A binder for this site on a PAAR motif-containing protein from Paenibacillaceae has to solve two chemical problems at once. The surface is built mostly from strands and displays exposed aromatic rings, which call for nonpolar cover. Beside them lie acidic side chains and an arginine, which are costly to take out of water unless they find polar partners.

The target sequence is: MAGVAIDGSQITPTIKPGHVIYEIYANYGIFGWQYAGDGSTGARITGVVSAPTSKMKLSGSNVAKVGDETIEQWEAYPPIPPSNDSVQYFPRGRTFDTGKGKIISGSAKGTLEGKPIALIGSVVKTCLDTETTIASGNDKESFAT

The starting design, a helical minibinder of 90 residues, is: NKDKEKKKEVKKFIKDVPKLFKKAEKFDLKVEASGGKVDNEVKSALIKEIKEEIKKIERALKKADNEDVIYRLEKLKEQLESAIEILKEL

All structures here are models, and every effect on binding comes from calculation rather than experiment.

The binder meets the target with helices 1 and 3. Toward one end, its Phe21, Ala24, Ala83, Ile86 and Leu87 gather around the target's Phe31, with the target's Tyr28 and Ile30 nearby. In the middle, binder residues Arg72, Lys75, Leu76 and Gln79 lie against the target's Tyr35. Toward the other end, the binder faces the target's charged Glu23, Asp38 and Arg92. Each trial mutates the current lead, initially the starting design, and is compared with it. Mutated residues always belong to the binder.

Trial 1 changes Gln79 to Val, and as far as predicted binding goes, the mutation is strongly detrimental. In the starting design this helix 3 glutamine rests against the target's Gln34 and Tyr35 and hydrogen bonds to the Tyr35 backbone. Valine is shorter and has no polar group to make that bond. The loss may matter in this setting, but the variant cannot be placed reliably on the target, so its contacts are unknown. The starting design stays.

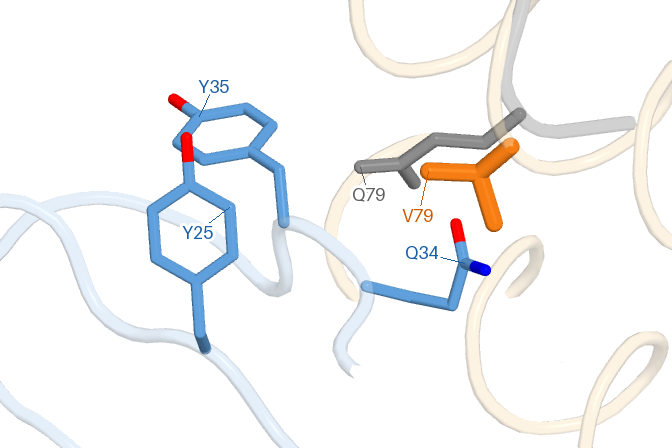
Gln79 to Val, laid onto the earlier design's pose near target Tyr25, Gln34 and Tyr35, with the old side chain in gray, the new one in orange and target residues in blue. Each close-up shows one of several predicted models, with close polar atoms joined by dashes; the description keeps to bonds found in a majority of the models.

Trial 2 combines Tyr71 to Arg with Ile86 to Thr, both on helix 3. Checked in silico, the pair looks like an upgrade. Tyr71 offers a hydrogen bond to the target's Glu23, whereas Arg71 forms salt bridges with both Glu23 and Asp38. It also lies against the target's Arg92, a like charge, while the binder's Arg72 is no longer close to that residue. Thr86 keeps the isoleucine's contacts with target Ile30 and Phe31. Placing a cation between carboxylates is a plausible source of the gain, though neither mutation is tested alone. Both enter the current lead.

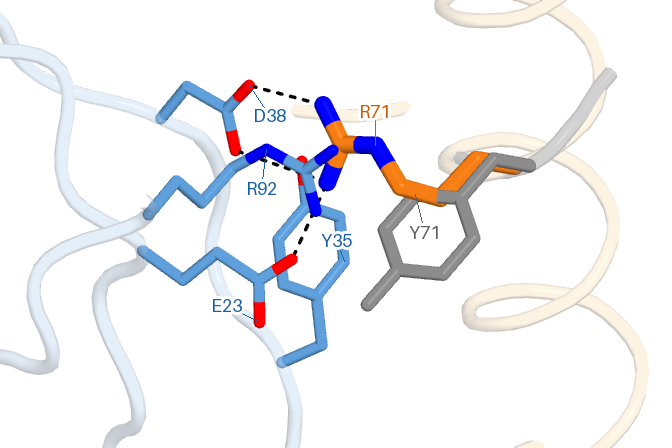
Tyr71 to Arg, with target Glu23, Tyr35, Asp38 and Arg92.

Trial 3 takes Leu90 to Tyr, a change that seems to hurt predicted binding. Leu90, in the loop at the binder's very end, only grazes the target's Ile30. Tyrosine makes fuller contact with Ile30, but the binder's Thr86 loses its own. The ring may simply displace a useful neighbor, so a new contact need not be a net gain. Leu90 is retained.

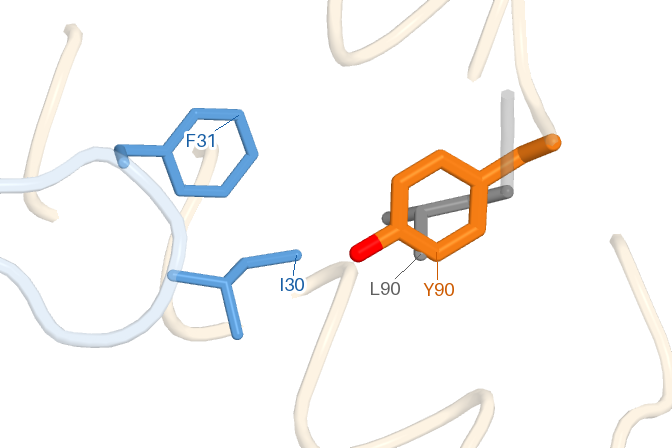
Leu90 to Tyr, with target Ile30 and Phe31.

Trial 4 shortens Leu76 to Val, and the computed verdict is a much worse binder. Either side chain reaches the target's Tyr35 from helix 3, but the surroundings change. The binder's Arg71 loses its salt bridge to Asp38 and its contact with Arg92, and Arg72 again approaches the like charge of Arg92. New links from binder Asp68 to target Arg92 and from binder Gln79 to target Gln34 evidently do not compensate. One inference is that leucine's length sets how the helix sits on Tyr35, and thereby positions the charged residues. Leu76 stays.

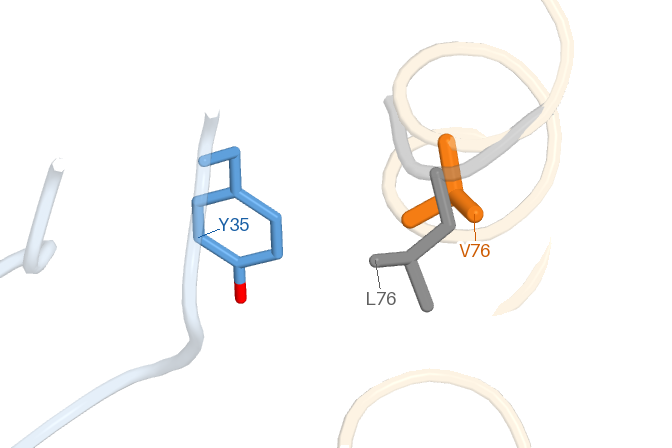
Leu76 to Val, with target Tyr35.

Trial 5 makes three mutations in helix 1: Lys2 to Gln, Phe21 to Met and Lys22 to Trp. All told, the variant is predicted to bind the target more weakly. Position 2 has no lasting contact with the target in either form. Met21 meets the same target residues as the phenylalanine, namely Tyr28, Phe31 and Gln34, and Trp22 only brushes Tyr28, as the lysine does. These contacts do not explain the decline, and no single mutation can be blamed. None is carried forward.

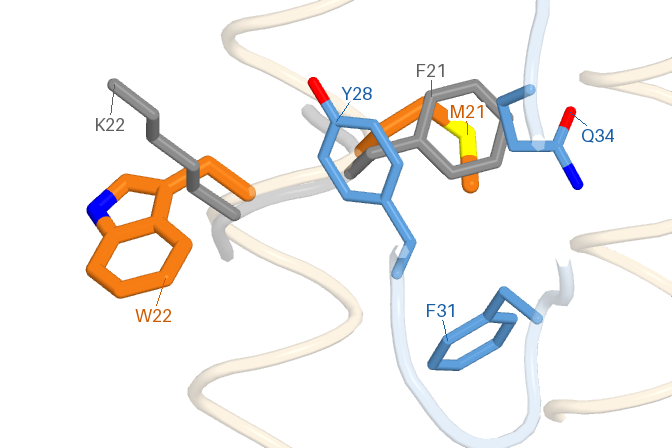
Phe21 to Met and Lys22 to Trp, with target Tyr28, Phe31 and Gln34.

Trial 6 changes Asn40 to Glu, which is essentially neutral for modelled binding. The position is on helix 2, and neither residue engages the target. The added negative charge presumably remains in solvent, and the current lead is unchanged.

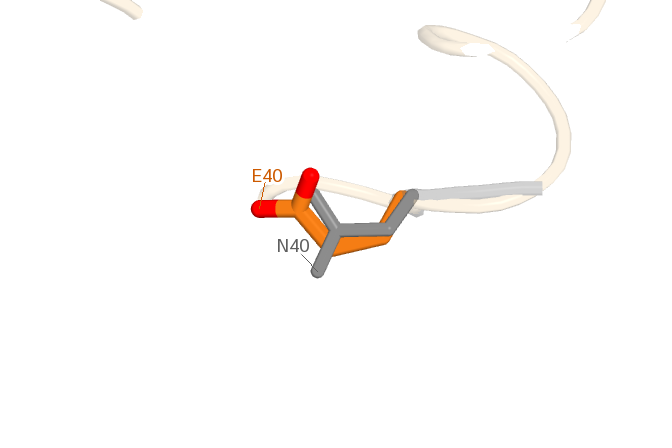
Asn40 to Glu, with no target residue close enough to be drawn.

Trial 7 replaces Arg72 with Tyr, and in silico this looks like a major downgrade. From helix 3, the arginine lies against the target's Tyr35 and Asp38, hydrogen bonding to the first and forming a salt bridge with the second. Tyrosine preserves only the packing against Tyr35. The binder's Arg71 also loses its bridge to Asp38, and its Ile14 leaves the target's Gly37, although Gln79 gains a hydrogen bond to target Gln34. A neutral ring apparently cannot replace a side chain that both covers Tyr35 and pairs with a carboxylate. Arg72 is kept.

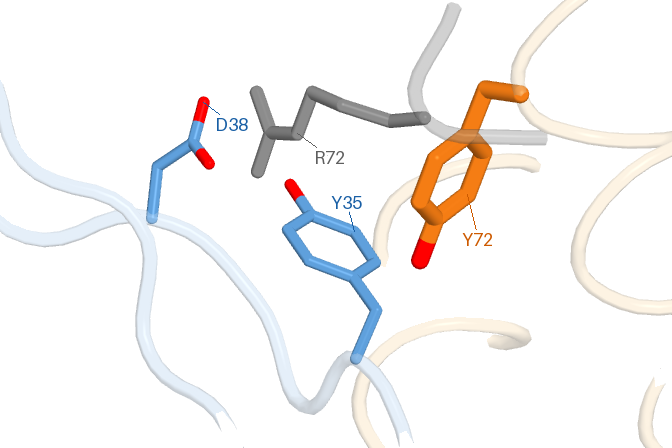
Arg72 to Tyr, with target Tyr35 and Asp38.

Trial 8 changes Pro18 to Ala, which seems to help predicted binding. Both residues make only glancing contact with the target's Tyr28, so the contacts give no explanation. The cause may lie within helix 1: proline lacks the backbone NH needed for a helical hydrogen bond and tends to bend a helix, whereas alanine favors a regular one. Ala18 joins the current lead.

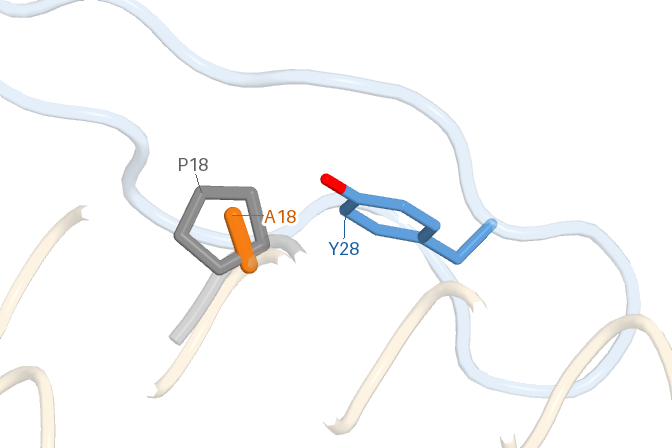
Pro18 to Ala, with target Tyr28.

Trial 9 trims Ile14 to Val, and the calculation marks it as probably a neutral change. Both of these branched side chains reach from helix 1 to the target's Ala36 and Gly37. Isoleucine's extra carbon appears to add little against this small-residue stretch of strand. The current lead keeps Ile14.

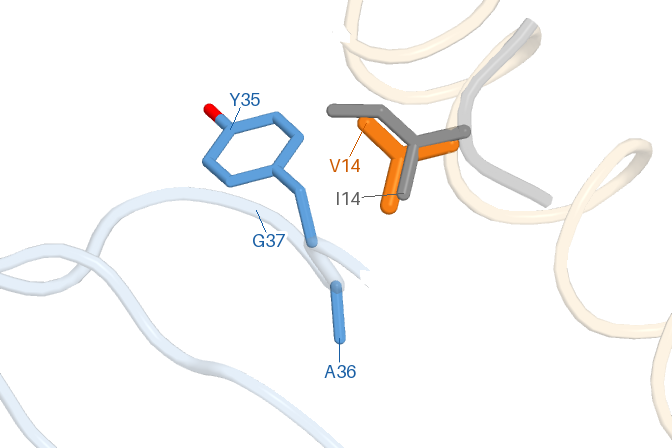
Ile14 to Val, with target Tyr35, Ala36 and Gly37.

Trial 10 brings together Phe21 to Ile, Glu25 to Phe and Arg72 to Leu. Taken as a whole, the variant is expected to bind far more weakly. In the current lead, Phe21 lies among the target's Tyr28, Phe31 and Gln34, Glu25 leans on Tyr28 from the same helix, and Arg72 engages Tyr35 and Asp38. The variant yields no trustworthy binding geometry in which to inspect the replacements. Losing Arg72 is a reasonable suspect after trial 7, but the helix 1 mutations may contribute as well. All three are discarded.

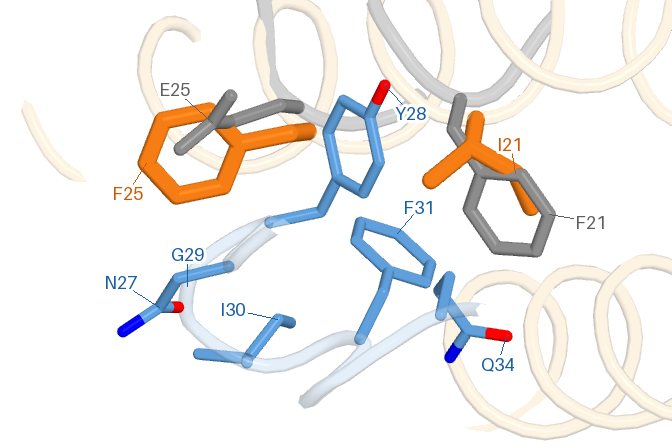
Phe21 to Ile and Glu25 to Phe, laid onto the earlier design's pose near target Tyr28, Ile30, Phe31 and Gln34.

Trial 11 tests Ala18 to Pro, Arg71 to Gln and Lys75 to Asn. For predicted binding, the combination is highly detrimental. In the current lead, Arg71 pairs with the target's Glu23 and Asp38, while Lys75 pairs with Glu23, hydrogen bonds to Tyr25 and lies along Tyr35. Their shorter, uncharged replacements hold no steady contact at all. Pro18 now touches target Ala36 and the binder's Arg72 gains a salt bridge to Asp38, but Arg72 and Gln79 both lose their packing against Tyr35, and Ile14 leaves Ala36. The missing cations are a likely cause, though the proline's return also undoes an earlier gain. The current lead stands.

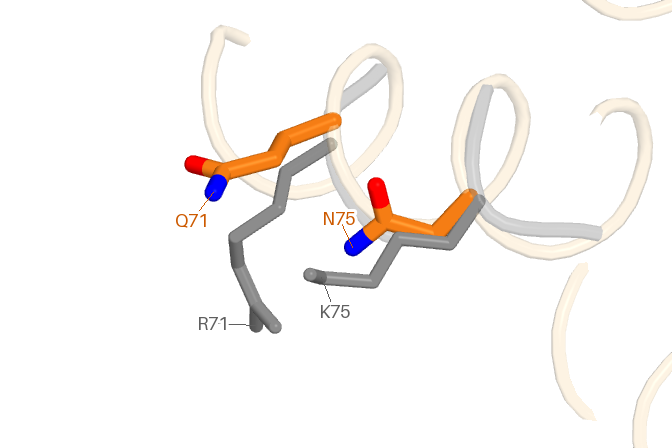
Arg71 to Gln and Lys75 to Asn, with the old binder laid onto the new pose and no target residue close enough to be drawn.

Trial 12 changes Lys8 to Ala, and by computation it looks like a wash. This helix 1 position does not engage the target with either side chain, so the lysine has no interface contact to lose. The mutation is not adopted.

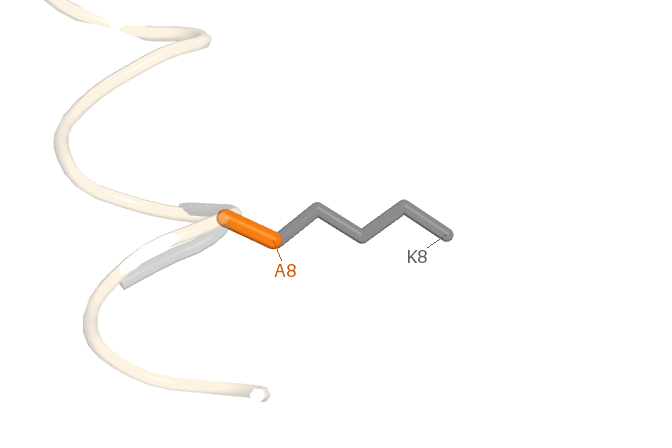
Lys8 to Ala, with no target residue close enough to be drawn.

Trial 13 combines Ile14 to Val, Phe21 to Met and Gln79 to Val, and together they seem to improve predicted binding. Val14 keeps the target's Gly37 but gives up Ala36. Met21 stays against Tyr28 and Phe31 and releases Gln34. Val79 lies against Gln34 and Tyr35 without the glutamine's backbone hydrogen bond. Nearby, the binder's Lys75 gains packing against target Glu23, and its Arg72 loses the hydrogen bond to Tyr35. All three mutations enter the current lead.

Notice how much context matters. Val79 is very damaging in trial 1, Met21 belongs to a weaker variant in trial 5, and Val14 alone is neutral. The Gln79 hydrogen bond is therefore dispensable in this background. Perhaps Met21 and Val79, which flank the same part of the target, fit better together, or perhaps the mutations adopted earlier make valine acceptable.

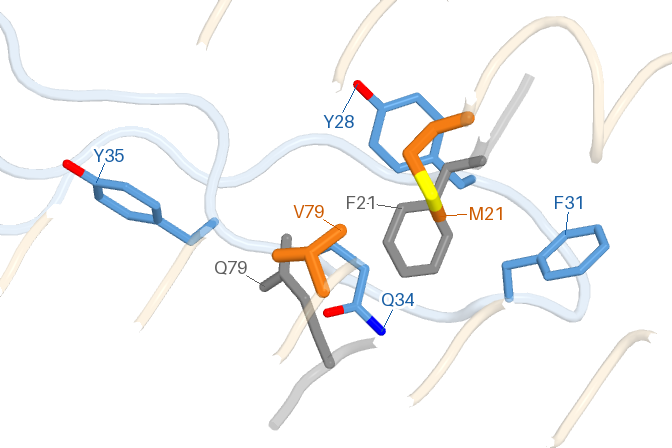
Phe21 to Met and Gln79 to Val, with target Tyr28, Phe31, Gln34 and Tyr35.

Trial 14 returns Met21 to Phe, and the prediction reads as a worse binder. Phenylalanine keeps the target's Tyr28 and Phe31 and regains Gln34, while the binder's Glu25 picks up Phe31. Contact is thus more extensive, yet the design fares worse. This single mutation shows that methionine is preferred in the present background, possibly because a flexible chain adapts to the target's rings better than a rigid ring does. Met21 stays.

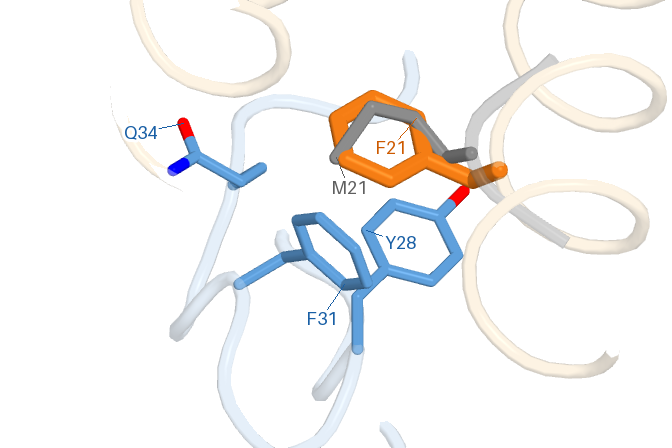
Met21 to Phe, with target Tyr28, Phe31 and Gln34.

Trial 15 changes Met21 to Trp. All told, this variant is predicted to bind much more weakly. The methionine's fit against the target's Tyr28 and Phe31 gives way to a complex too uncertain to read. A bulky, rigid indole may not fit the space, which would extend the trend seen with phenylalanine. The current lead is unchanged.

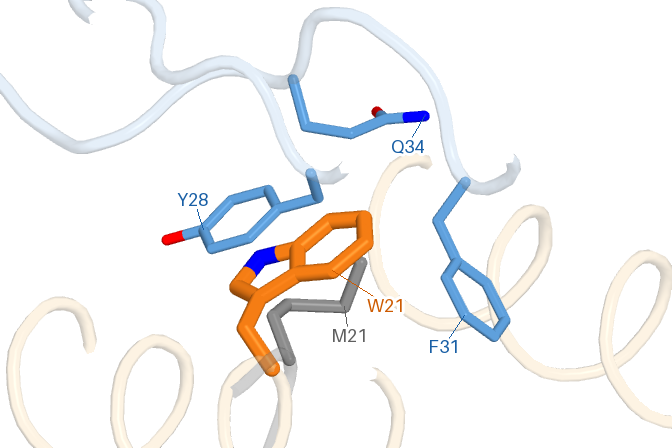
Met21 to Trp, laid onto the earlier design's pose near target Tyr28, Phe31 and Gln34.

Trial 16 pairs Met21 to Phe with Lys75 to Met, and where modelled binding is concerned, the pair is severely detrimental. Phe21 makes the same contacts as in trial 14. Met75 still lies along the target's Tyr35, but without an ammonium group it loses the salt bridge and packing with Glu23 and the hydrogen bond to Tyr25. Since Phe21 alone costs less, the further drop points to position 75, where the lysine's charged tip appears to matter. Neither mutation is kept.

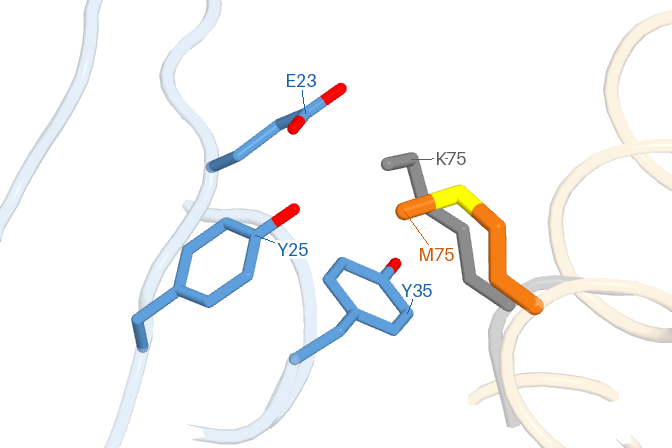
Lys75 to Met, with target Glu23, Tyr25 and Tyr35.

Trial 17 changes Ser44 to Ala, and in silico it makes no appreciable difference. Like position 40, this helix 2 site has no persistent contact with the target before or after the mutation. The current lead keeps its serine.

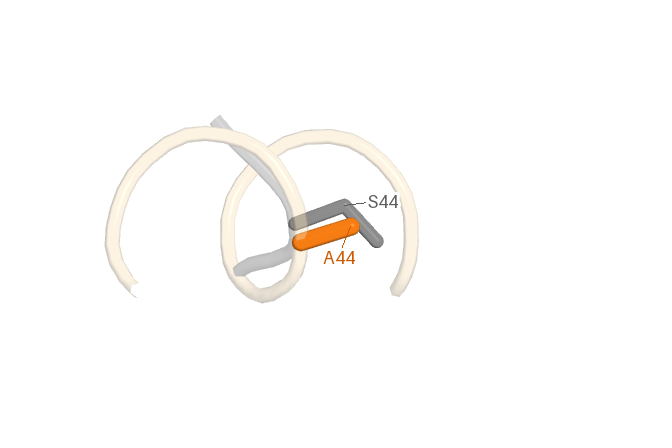
Ser44 to Ala, with no target residue close enough to be drawn.

The best design overall is the one from trial 13. It carries Ile14 to Val, Pro18 to Ala, Phe21 to Met, Tyr71 to Arg, Gln79 to Val and Ile86 to Thr. It is predicted to bind far better than the starting design, and its interface is modelled with confidence.

Its sequence is: NKDKEKKKEVKKFVKDVAKLMKKAEKFDLKVEASGGKVDNEVKSALIKEIKEEIKKIERALKKADNEDVIRRLEKLKEVLESAIETLKEL

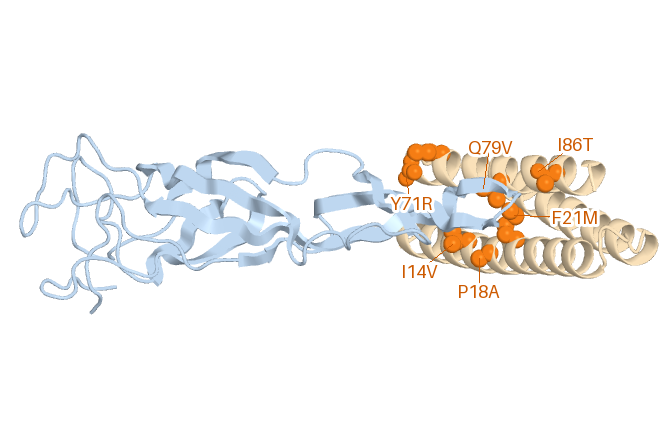
The whole final complex, with the target in pale blue, the binder in pale orange and the side chains that differ from the start as orange spheres.

For this target, the predictions favor a row of long, positively charged side chains on binder helix 3. Arg71 pairs with the target's Glu23 and Asp38, Arg72 with Asp38, and Lys75 with Glu23 and Tyr25. Every variant that replaces one of them with a neutral residue fares far worse, although only position 72 is tested alone. The target's Tyr35 is covered by the stems of Arg72 and Lys75 and by Leu76, which should keep its length. Valine suits position 79 in the final context, but not in the starting one.

Around the target's Tyr28, Ile30 and Phe31, the predictions favor moderate size: a flexible methionine at binder position 21, with Ala24, Glu25, Asp28, Thr86 and Leu87 completing the cover. Helix 1 does better with alanine than proline at 18, and either isoleucine or valine serves at 14, opposite the target's Gly37. Binder positions 8, 40 and 44 are indifferent to the changes tried. The changes to avoid are lost positive charge opposite the target's acids, a shortened Leu76, and aromatic bulk at 21 or 90, even where it adds contact.